Researcher: The target is a putative zinc ribbon domain-containing protein from Bacteroidota, and the binder is a small helical protein.
Target sequence: MKTTDMNICQNCGIPIRSMSDFGTYADGSANTDYCFDCYQDGLFTDHIITLEEKMARNIAIAQKLGMTRSKAHQMAKSKLRGLSRWHKSRKKVSSKKKEQGDT
Starting binder sequence: SFEELEDRMMEFLYLLLTAAEYRLPPSFEREMVRLAREYLRRLRRLAREVEEGEEVSPEEGRRRAEELVDEIFRRGLEIFEEYRRRR

Backbone model:
């Protein structure tokens, strides 16, 4: 297939090249926003991590591949900034203790 | 340019590793890092050979560099898929 149209996983940024590589909802149907490795059975496979934690892990990976610290930071930031999972995570998260809401 | 191809190679492997970090064992990471270093060395050697103008023309160097990038993409995906099938 000579298509240039492809979905980009909104969690990790990898291009998703075939229908079998999409993530799945709990009922088994495809979630076209995410790849199979990132989203299964209606849940992210990395559990619930923060953007800061994801950044730190990705920077470490980039450095292991041989990127300088500065380039690793730029790579991680640029690749996550445009992905819907990490863009504008819930409200002002720094105050997300149990004290929220009805208590 | 060779720098651009180097960046593409590293970005691709970066994406595979960051997509699989929680799902695949540490040996996957070690294999991918080893693969990255092998191809980075080869690409940099080719760039030097072209720059020095001795045995490799710029056109031939570009062609070989693109083959290296294509090759690491194929090998990286094969390793990635092999590990995923074990799940």
């Amino acid at each position: 297939m000579k298509t240039t149209d492809m979905n980009i996983c909104q969690n990790c940024g990898i291009p998703i090249r075939s229908m079998s590589d999409f993530g799945t909802y709990a009922d088994g149907s495809a979630n076209t926003d995410y790849c199979f490795d990132c989203y299964q059975d209606g849940l992210f496979t990395d559990h619930i991590i923060t953007l800061e934690e994801k950044m730190a892990r990705n920077i470490a990976i980039a450095q292991k591949l041989g990127m300088t610290r500065s380039k690793a930071h730029q790579m991680a930031k640029s690749k996550l900034r445009g992905l819907s999972r990490w863009h504008k995570s819930r409200k002002k998260v720094s105050s997300k203790k149990k004290e929220q809401g009805d208590t | 340019s060779f720098e651009e191809l180097e960046d593409r190679m590293m970005e691709f492997l970066y994406l595979l590793l960051t997509a699989a970090e929680y799902r695949l064992p540490p040996s996957f990471e070690r294999e991918m890092v080893r693969l990255a270093r092998e191809y980075l060395r080869r690409l940099r050697r080719l760039a030097r050979e072209v720059e020095e103008g001795e045995e490799v023309s710029p056109e031939e160097g570009r062609r070989r560099a693109e083959e290296l990038v294509d090759e690491i993409f194929r090998r990286g995906l094969e390793i990635f898929e092999e590990y995923r099938r074990r799940r």
All structures and effects discussed here are computed, and no experiment has tested them. Tell me whether the M10F + Y22D mutant gains or loses affinity for the target. M10 is on helix 1 and Y22 in the loop after it.

Modeller: Neither; predicted affinity is about unchanged, so the starting design stays the running best. F10 rests on the target's L65, G66 and M67, which M10 only grazes. Y22 lies against the target's D46 and R57 and hydrogen-bonds to R57; D22 forms a salt bridge with R57 instead. Perhaps the new charge pairing offsets the lost ring.

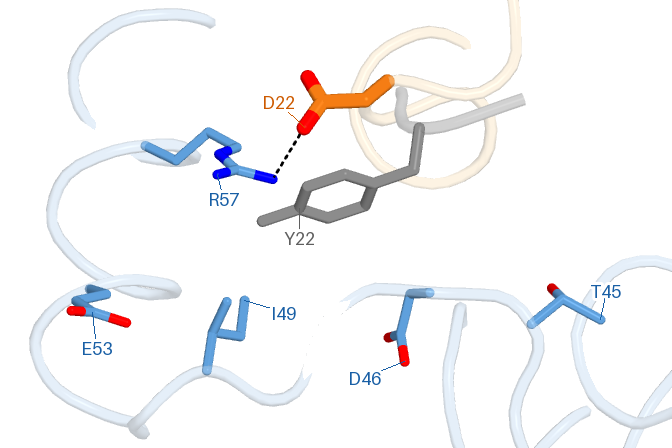
Y22D in close-up, with the old side chain gray, the new one orange and target residues T45, D46, I49, E53 and R57 blue. Here and below, any dashes link polar atoms that lie close in one sampled model; only those that persist from model to model count as bonds in the text.

Researcher: Should I expect Y14M + V33A, on helices 1 and 2, to boost binding?

Modeller: No, expect a steep decline in the predictions. Y14 hydrogen-bonds to the target's N58 and covers N58, A62, M75 and K79. M14 keeps only A62 and M75. V33 leans on the target's K64, and A33 gives that up. Methionine has no hydroxyl to replace tyrosine's, a likely part of the loss, though the two replacements can't be separated.

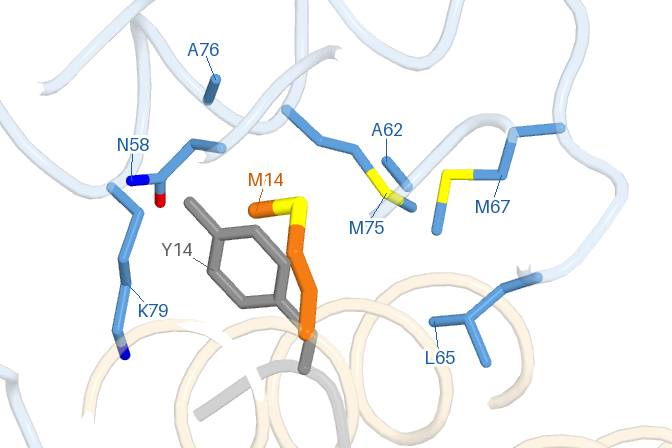
Y14M beside target residues N58, A62, L65, M67, M75, A76 and K79.

Researcher: Suppose L16S + T18N were introduced into helix 1. What would happen to binding?

Modeller: It would probably weaken badly, by the model's ranking. Yet the local contacts hardly move: residue 16 just grazes the target's I14 before and after, and residue 18 still sits on the target's N58 and I61. Nearby, the binder's E11 loses M75 and its A19 loses C12. These contacts don't explain so large a drop.

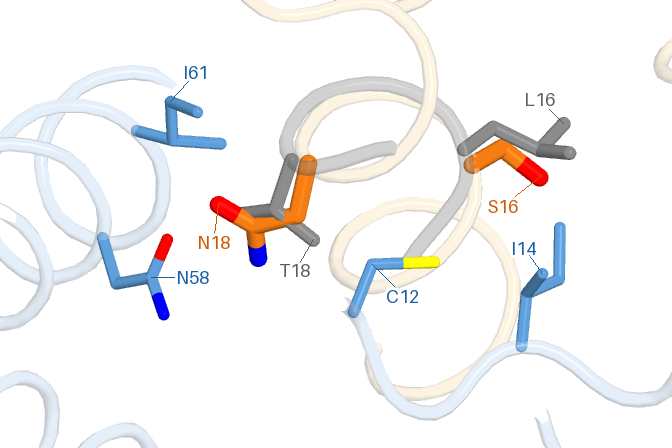
T18N and L16S beside target residues C12, I14, N58 and I61.

Researcher: Tell me whether Y14A + L16E affects how the binder binds the target.

Modeller: It seems to: binding is predicted to weaken greatly. The model can't place this mutant reliably, so there are no new contacts to read. What is at stake is Y14's hydrogen bond to the target's N58 and its broad cover over A62, M75 and K79. Alanine is too small to supply either, which may matter here, as may a charge replacing L16.

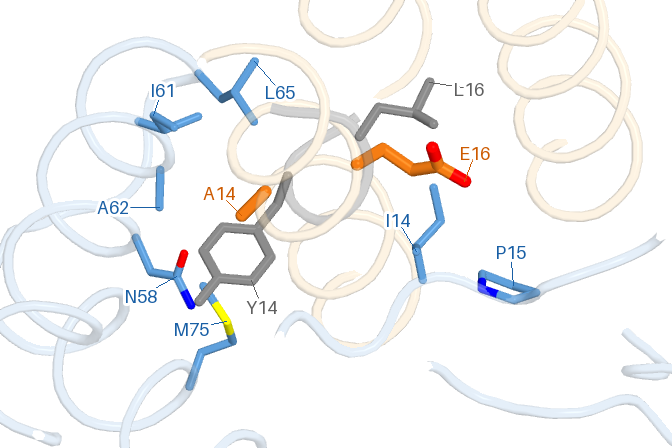
Y14A and L16E beside target residues I14, P15, N58, I61, A62, L65 and M75.

Researcher: Would you keep the T18R + A19K mutant or drop it?

Modeller: Drop it; predicted binding suffers heavily. T18 touches the target's N58 and I61. R18 keeps N58, exchanges I61 for K79, and its side chain hydrogen-bonds to K79's backbone. A19 touches the target's C12 and I14, and K19 keeps only I14. One inference is that added positive charge is unwelcome near a lysine such as K79.

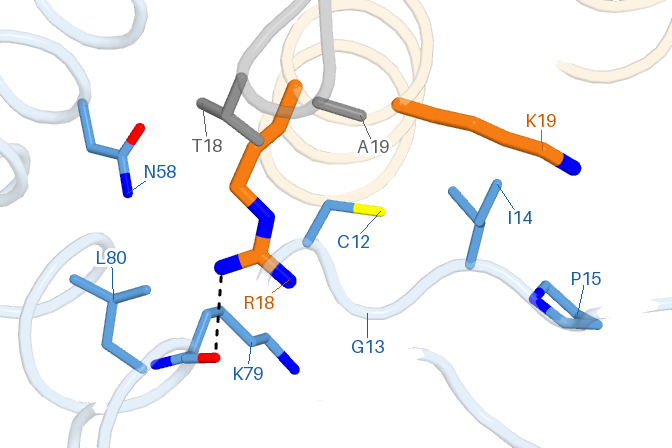
T18R and A19K beside target residues C12, G13, I14, P15, N58, K79 and L80.

Researcher: Would the E11P + L17Q mutant bind the target less well than the running best? Both sites are on helix 1.

Modeller: Yes, far less well, according to the predictions, and again the mutant has no reliable placement. E11 pairs with the target's K79 and also touches M75; L17 sits against the target's I61 and L65. Proline tends to break helices and glutamine is polar where leucine meets greasy neighbors, so either replacement could plausibly do harm.

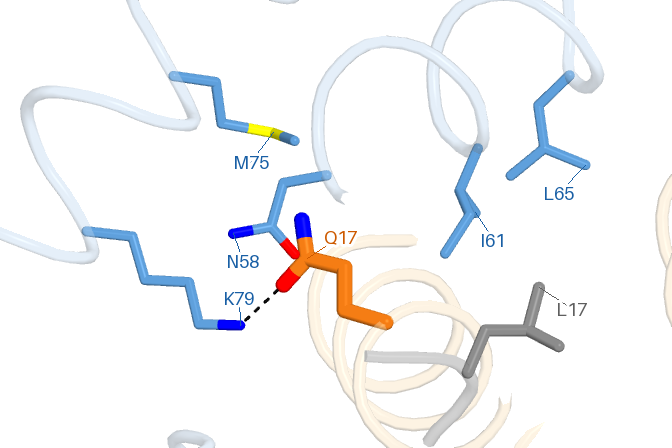
L17Q beside target residues N58, I61, L65, M75 and K79.

Researcher: Tell me whether the E49R + F80Y mutant gains or loses affinity. These sites are on helices 2 and 3.

Modeller: It gains a great deal of predicted affinity, and both replacements carry forward into the new running best. F80 only brushes the target's D37, while Y80 hydrogen-bonds to it and rests on it. Neither E49 nor R49 has a steady target contact. The contacts therefore point to tyrosine's added hydroxyl, but E49R's share is untested.

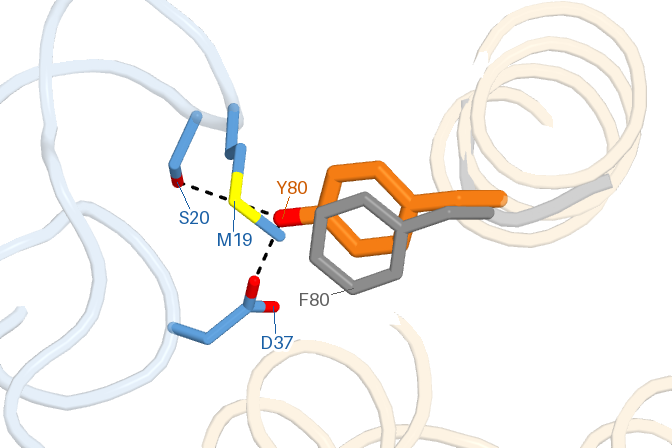
F80Y beside target residues M19, S20 and D37.

Researcher: Should I expect Y22S + A36S, in the loop and on helix 2, to boost binding?

Modeller: No, expect a decline, by these predictions. Y22 holds the target's R57 and D46; S22 lets go of R57, keeps D46 and hydrogen-bonds to T45. S36 does gain something, a side-chain hydrogen bond to the backbone of the target's L65. Serine is much smaller than tyrosine, which may be why position 22 loses reach.

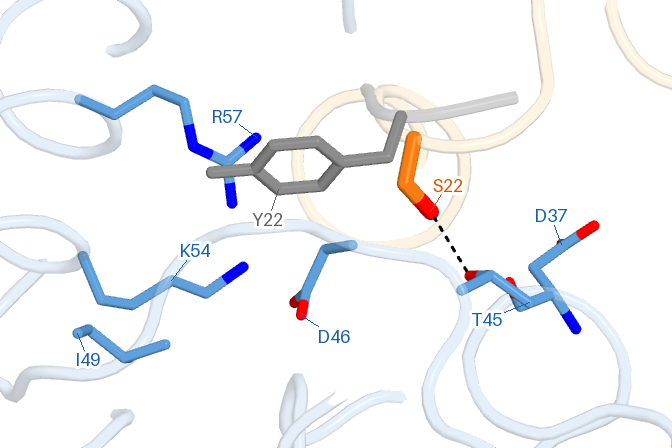
Y22S beside target residues D37, T45, D46, I49, K54 and R57.

Researcher: Suppose E11M + Y14F were introduced into helix 1. What would happen to binding?

Modeller: It would probably weaken severely, in the model's view. M11 still touches the target's M75 but loses K79, salt bridge included. F14 still covers N58, A62, M75 and K79 and adds A76, yet the hydrogen bond to N58 is gone. A likely reason is lost polarity: methionine has no charge and phenylalanine no hydroxyl.

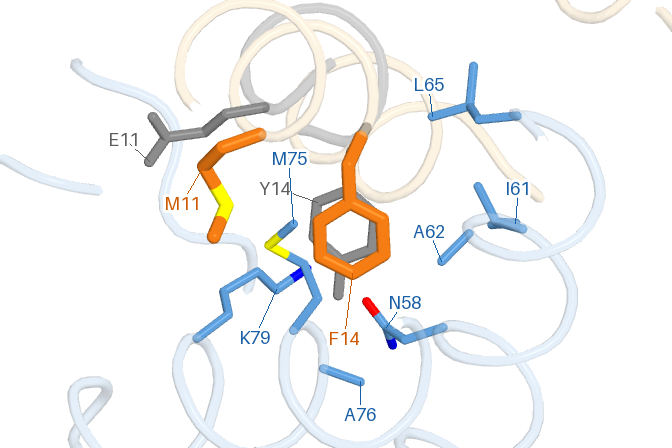
Y14F and E11M beside target residues N58, I61, A62, L65, M75, A76 and K79.

Researcher: Tell me whether Y14M + L15R affects how the binder binds the target.

Modeller: It seems to: predicted binding weakens greatly. M14 keeps the target's N58, A62 and M75 but loses the hydrogen bond to N58 and the contact with K79. L15 touches the target's I14 and K79; R15 leaves I14 and reaches G13, whose backbone its side chain hydrogen-bonds. The binder's E11 also loses its salt bridge with K79, possibly because a positive arginine now sits close by.

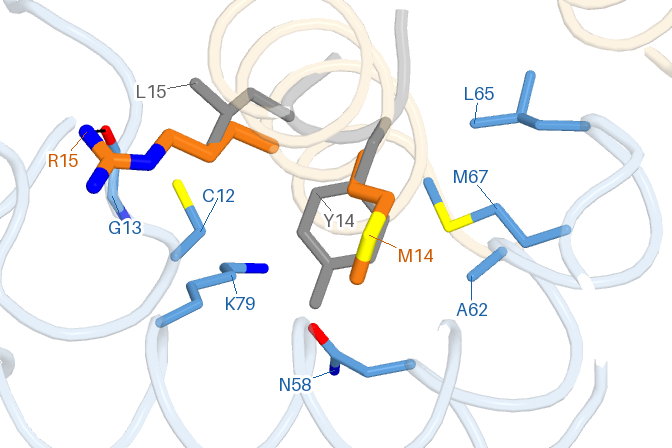
Y14M and L15R beside target residues C12, G13, N58, A62, L65, M67 and K79.

Researcher: Would you keep the E21D + M32F mutant or drop it? The sites are on helices 1 and 2.

Modeller: Drop it; binding is predicted to suffer, though less drastically than in many of these mutants. D21 preserves E21's salt bridge with the target's R57 and its contact with I61. M32 barely meets the target's L65, and F32 has no steady contact. Further off, the binder's F12 and L16 lose the target's M19. The contacts offer no clear cause.

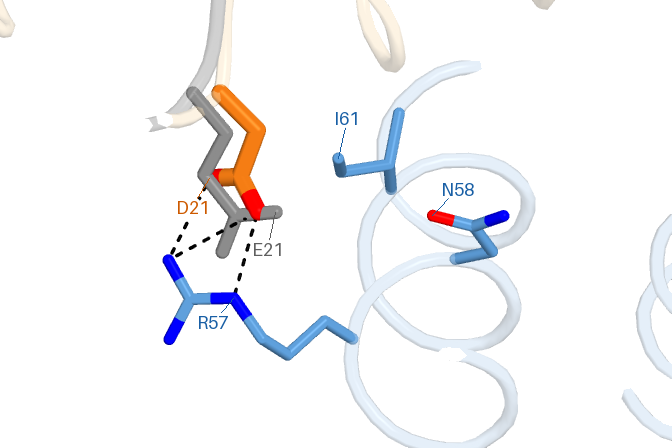
E21D beside target residues R57, N58 and I61.

Researcher: Would the E11D + F12Y mutant bind less well than the running best?

Modeller: Yes, far less well, as modelled. D11 retains everything E11 has: the salt bridge with the target's K79 and the contacts with K79 and M75. F12 rests on the target's M19, whereas Y12 only skims P15. The more polar tyrosine may suit M19 less, but that seems a small cause for so large a fall.

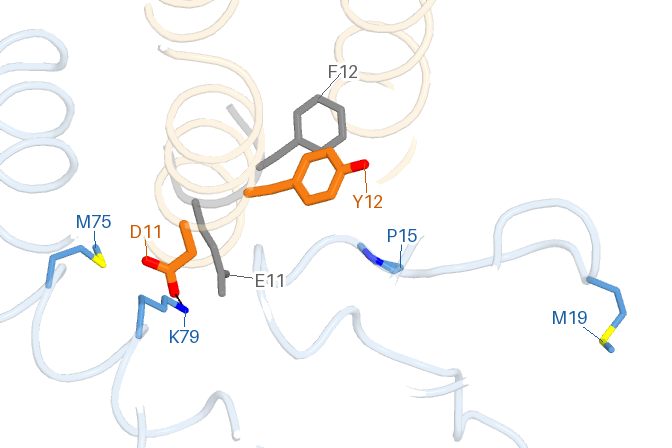
E11D and F12Y beside target residues P15, M19, M75 and K79.

Researcher: Tell me whether the L15H + M32W mutant gains or loses affinity.

Modeller: It loses much of its predicted affinity. H15 stays on the target's K79 but gives up I14, where a polar histidine is probably a poorer match than leucine. W32 has no steady contact, against M32's faint one with the target's L65. The binder's E11 also lets go of K79, so the damage extends beyond the replaced residues.

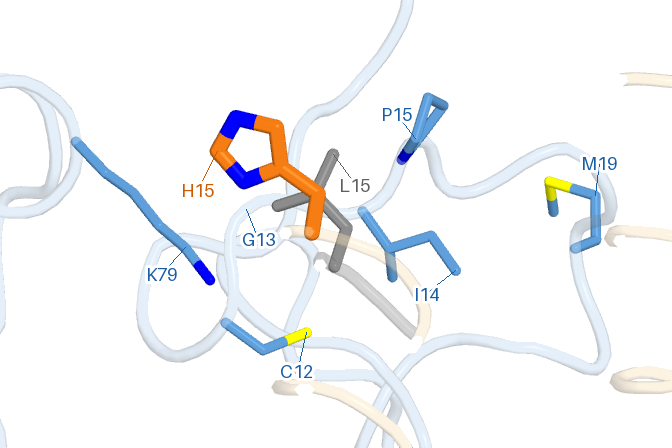
L15H beside target residues C12, G13, I14, P15, M19 and K79.

Researcher: Should I expect M10R + E81R, on helices 1 and 3, to boost binding?

Modeller: Yes, a plain boost is predicted, and both replacements join the running best. M10 rests on the target's L65 and M67. R10 touches G66 and M67, and its side chain hydrogen-bonds to L65's backbone, something methionine's side chain is poorly equipped to do. Residue 81 has no steady target contact in either form, so its contribution remains open.

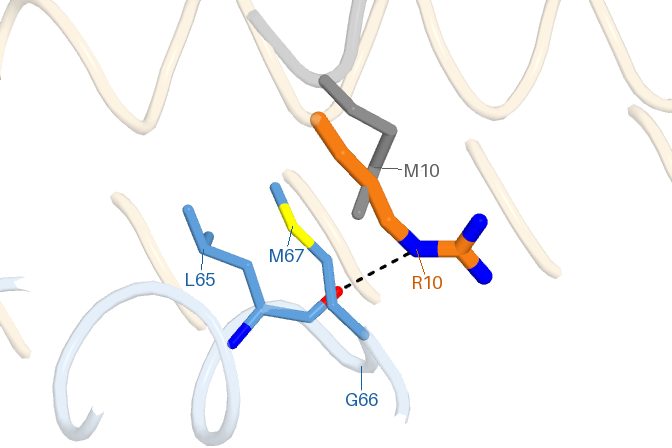
M10R beside target residues L65, G66 and M67.

Researcher: Suppose L16I + A19N were introduced into helix 1. What would happen to binding?

Modeller: It would probably weaken sharply, the predictions say. I16 skims the target's I14 just as L16 does, and N19 stays on C12 and I14 like A19. The visible losses are elsewhere: the binder's A20 and R23 leave the target's D37, and Y22 leaves I49. Why such modest replacements would cause this isn't evident from the contacts.

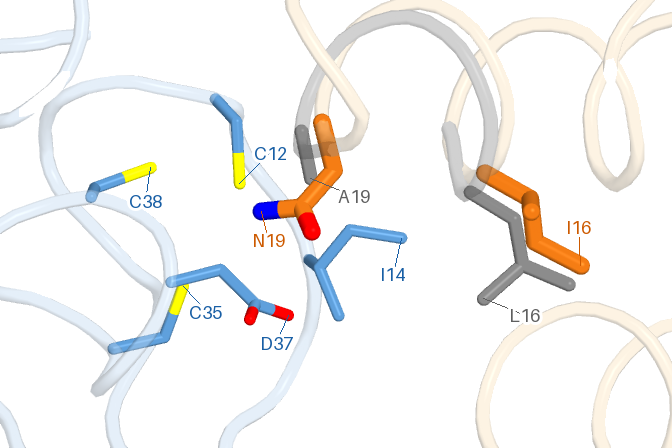
A19N and L16I beside target residues C12, I14, C35, D37 and C38.

Researcher: Tell me whether R10K + L15F affects how the binder binds the target.

Modeller: It seems to: predicted binding weakens greatly. K10 keeps the target's M67 but loses G66 and the hydrogen bond to L65's backbone. F15 keeps K79 and loses I14. Meanwhile the binder's Y14 drops its hydrogen bond to N58, and E11 trades K79 for K71. Lysine matches arginine's charge, so charge alone may not be what position 10 needs.

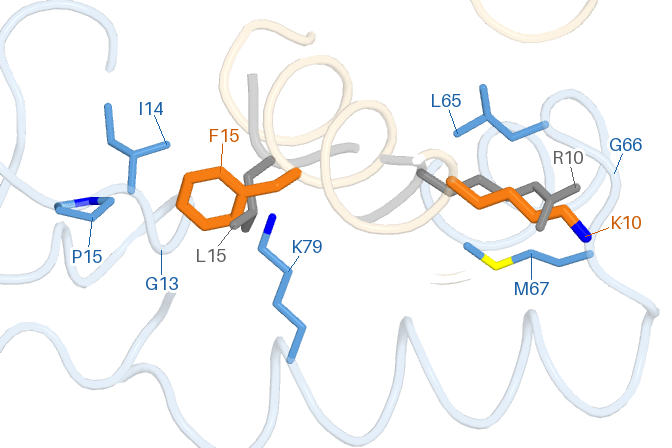
L15F and R10K beside target residues G13, I14, P15, L65, G66, M67 and K79.

Researcher: Would you keep the T18W + Y22F mutant or drop it?

Modeller: Drop it; predicted binding suffers badly, and the model finds no dependable placement. In the running best, T18 touches the target's N58 and I61, and its backbone hydrogen-bonds to K54. Y22 rests on T45, D46 and I49. Tryptophan is far bulkier than threonine and may not fit there, but Y22F could contribute too.

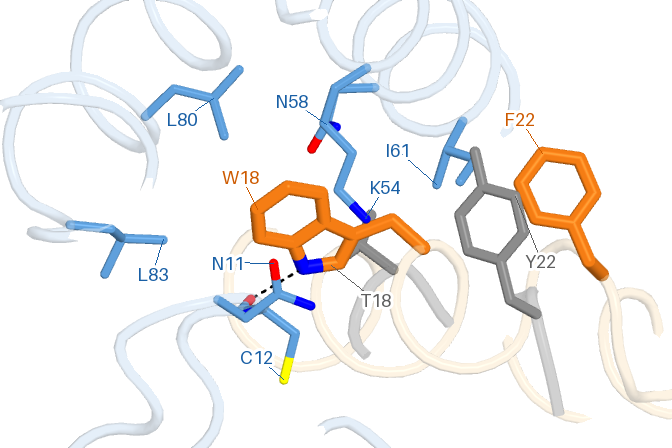
T18W and Y22F beside target residues N11, C12, K54, N58, I61, L80 and L83.

Researcher: Which design stands at the end?

Modeller: The one carrying E49R, F80Y, M10R and E81R, predicted to bind far better than the start.
Final binder sequence: SFEELEDRMREFLYLLLTAAEYRLPPSFEREMVRLAREYLRRLRRLARRVEEGEEVSPEEGRRRAEELVDEIFRRGLEIYREYRRRR

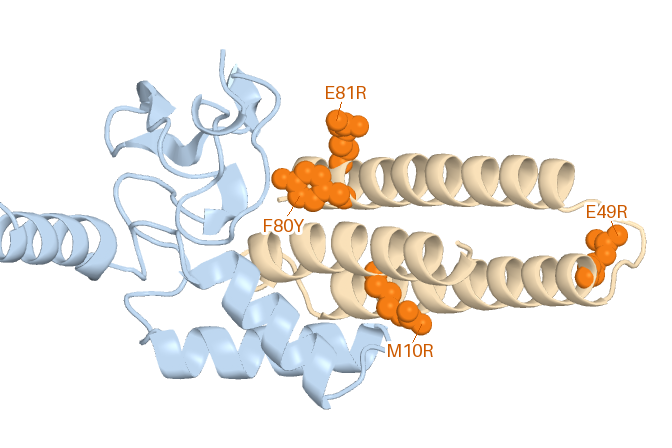
The whole final complex, target pale blue and binder pale orange, with side chains that differ from the start as orange spheres.

Researcher: So what does this target want from a binder?

Modeller: The predictions favor a helix 1 that is greasy in the middle and polar at chosen points. Position 14 wants tyrosine, for cover plus the hydrogen bond to the target's N58; methionine, alanine and phenylalanine all fall far behind, though always alongside another replacement. Leucines at 15, 16 and 17 are best left alone, as is the small pair T18 and A19: every mutant touching them does much worse.

Acids suit the target's basic residues: E11 with K79, E21 with R57, E29 with K64, and E3 and D7 with K71. Charge isn't sufficient, since E11D keeps its contacts in a mutant that still fails, and E3, D7 and E29 are never varied. Position 10 favors arginine, while phenylalanine there is roughly neutral beside Y22D. On helix 3, tyrosine at 80 looks valuable for reaching the target's D37.

Position 22 is less clear: aspartate is tolerated, but the serine and phenylalanine mutants lose. Avoid proline in helix 1, extra positive charge at 15, 18 or 19, and large aromatics at 32. Because replacements came in pairs, each of these lessons is a lead to test singly.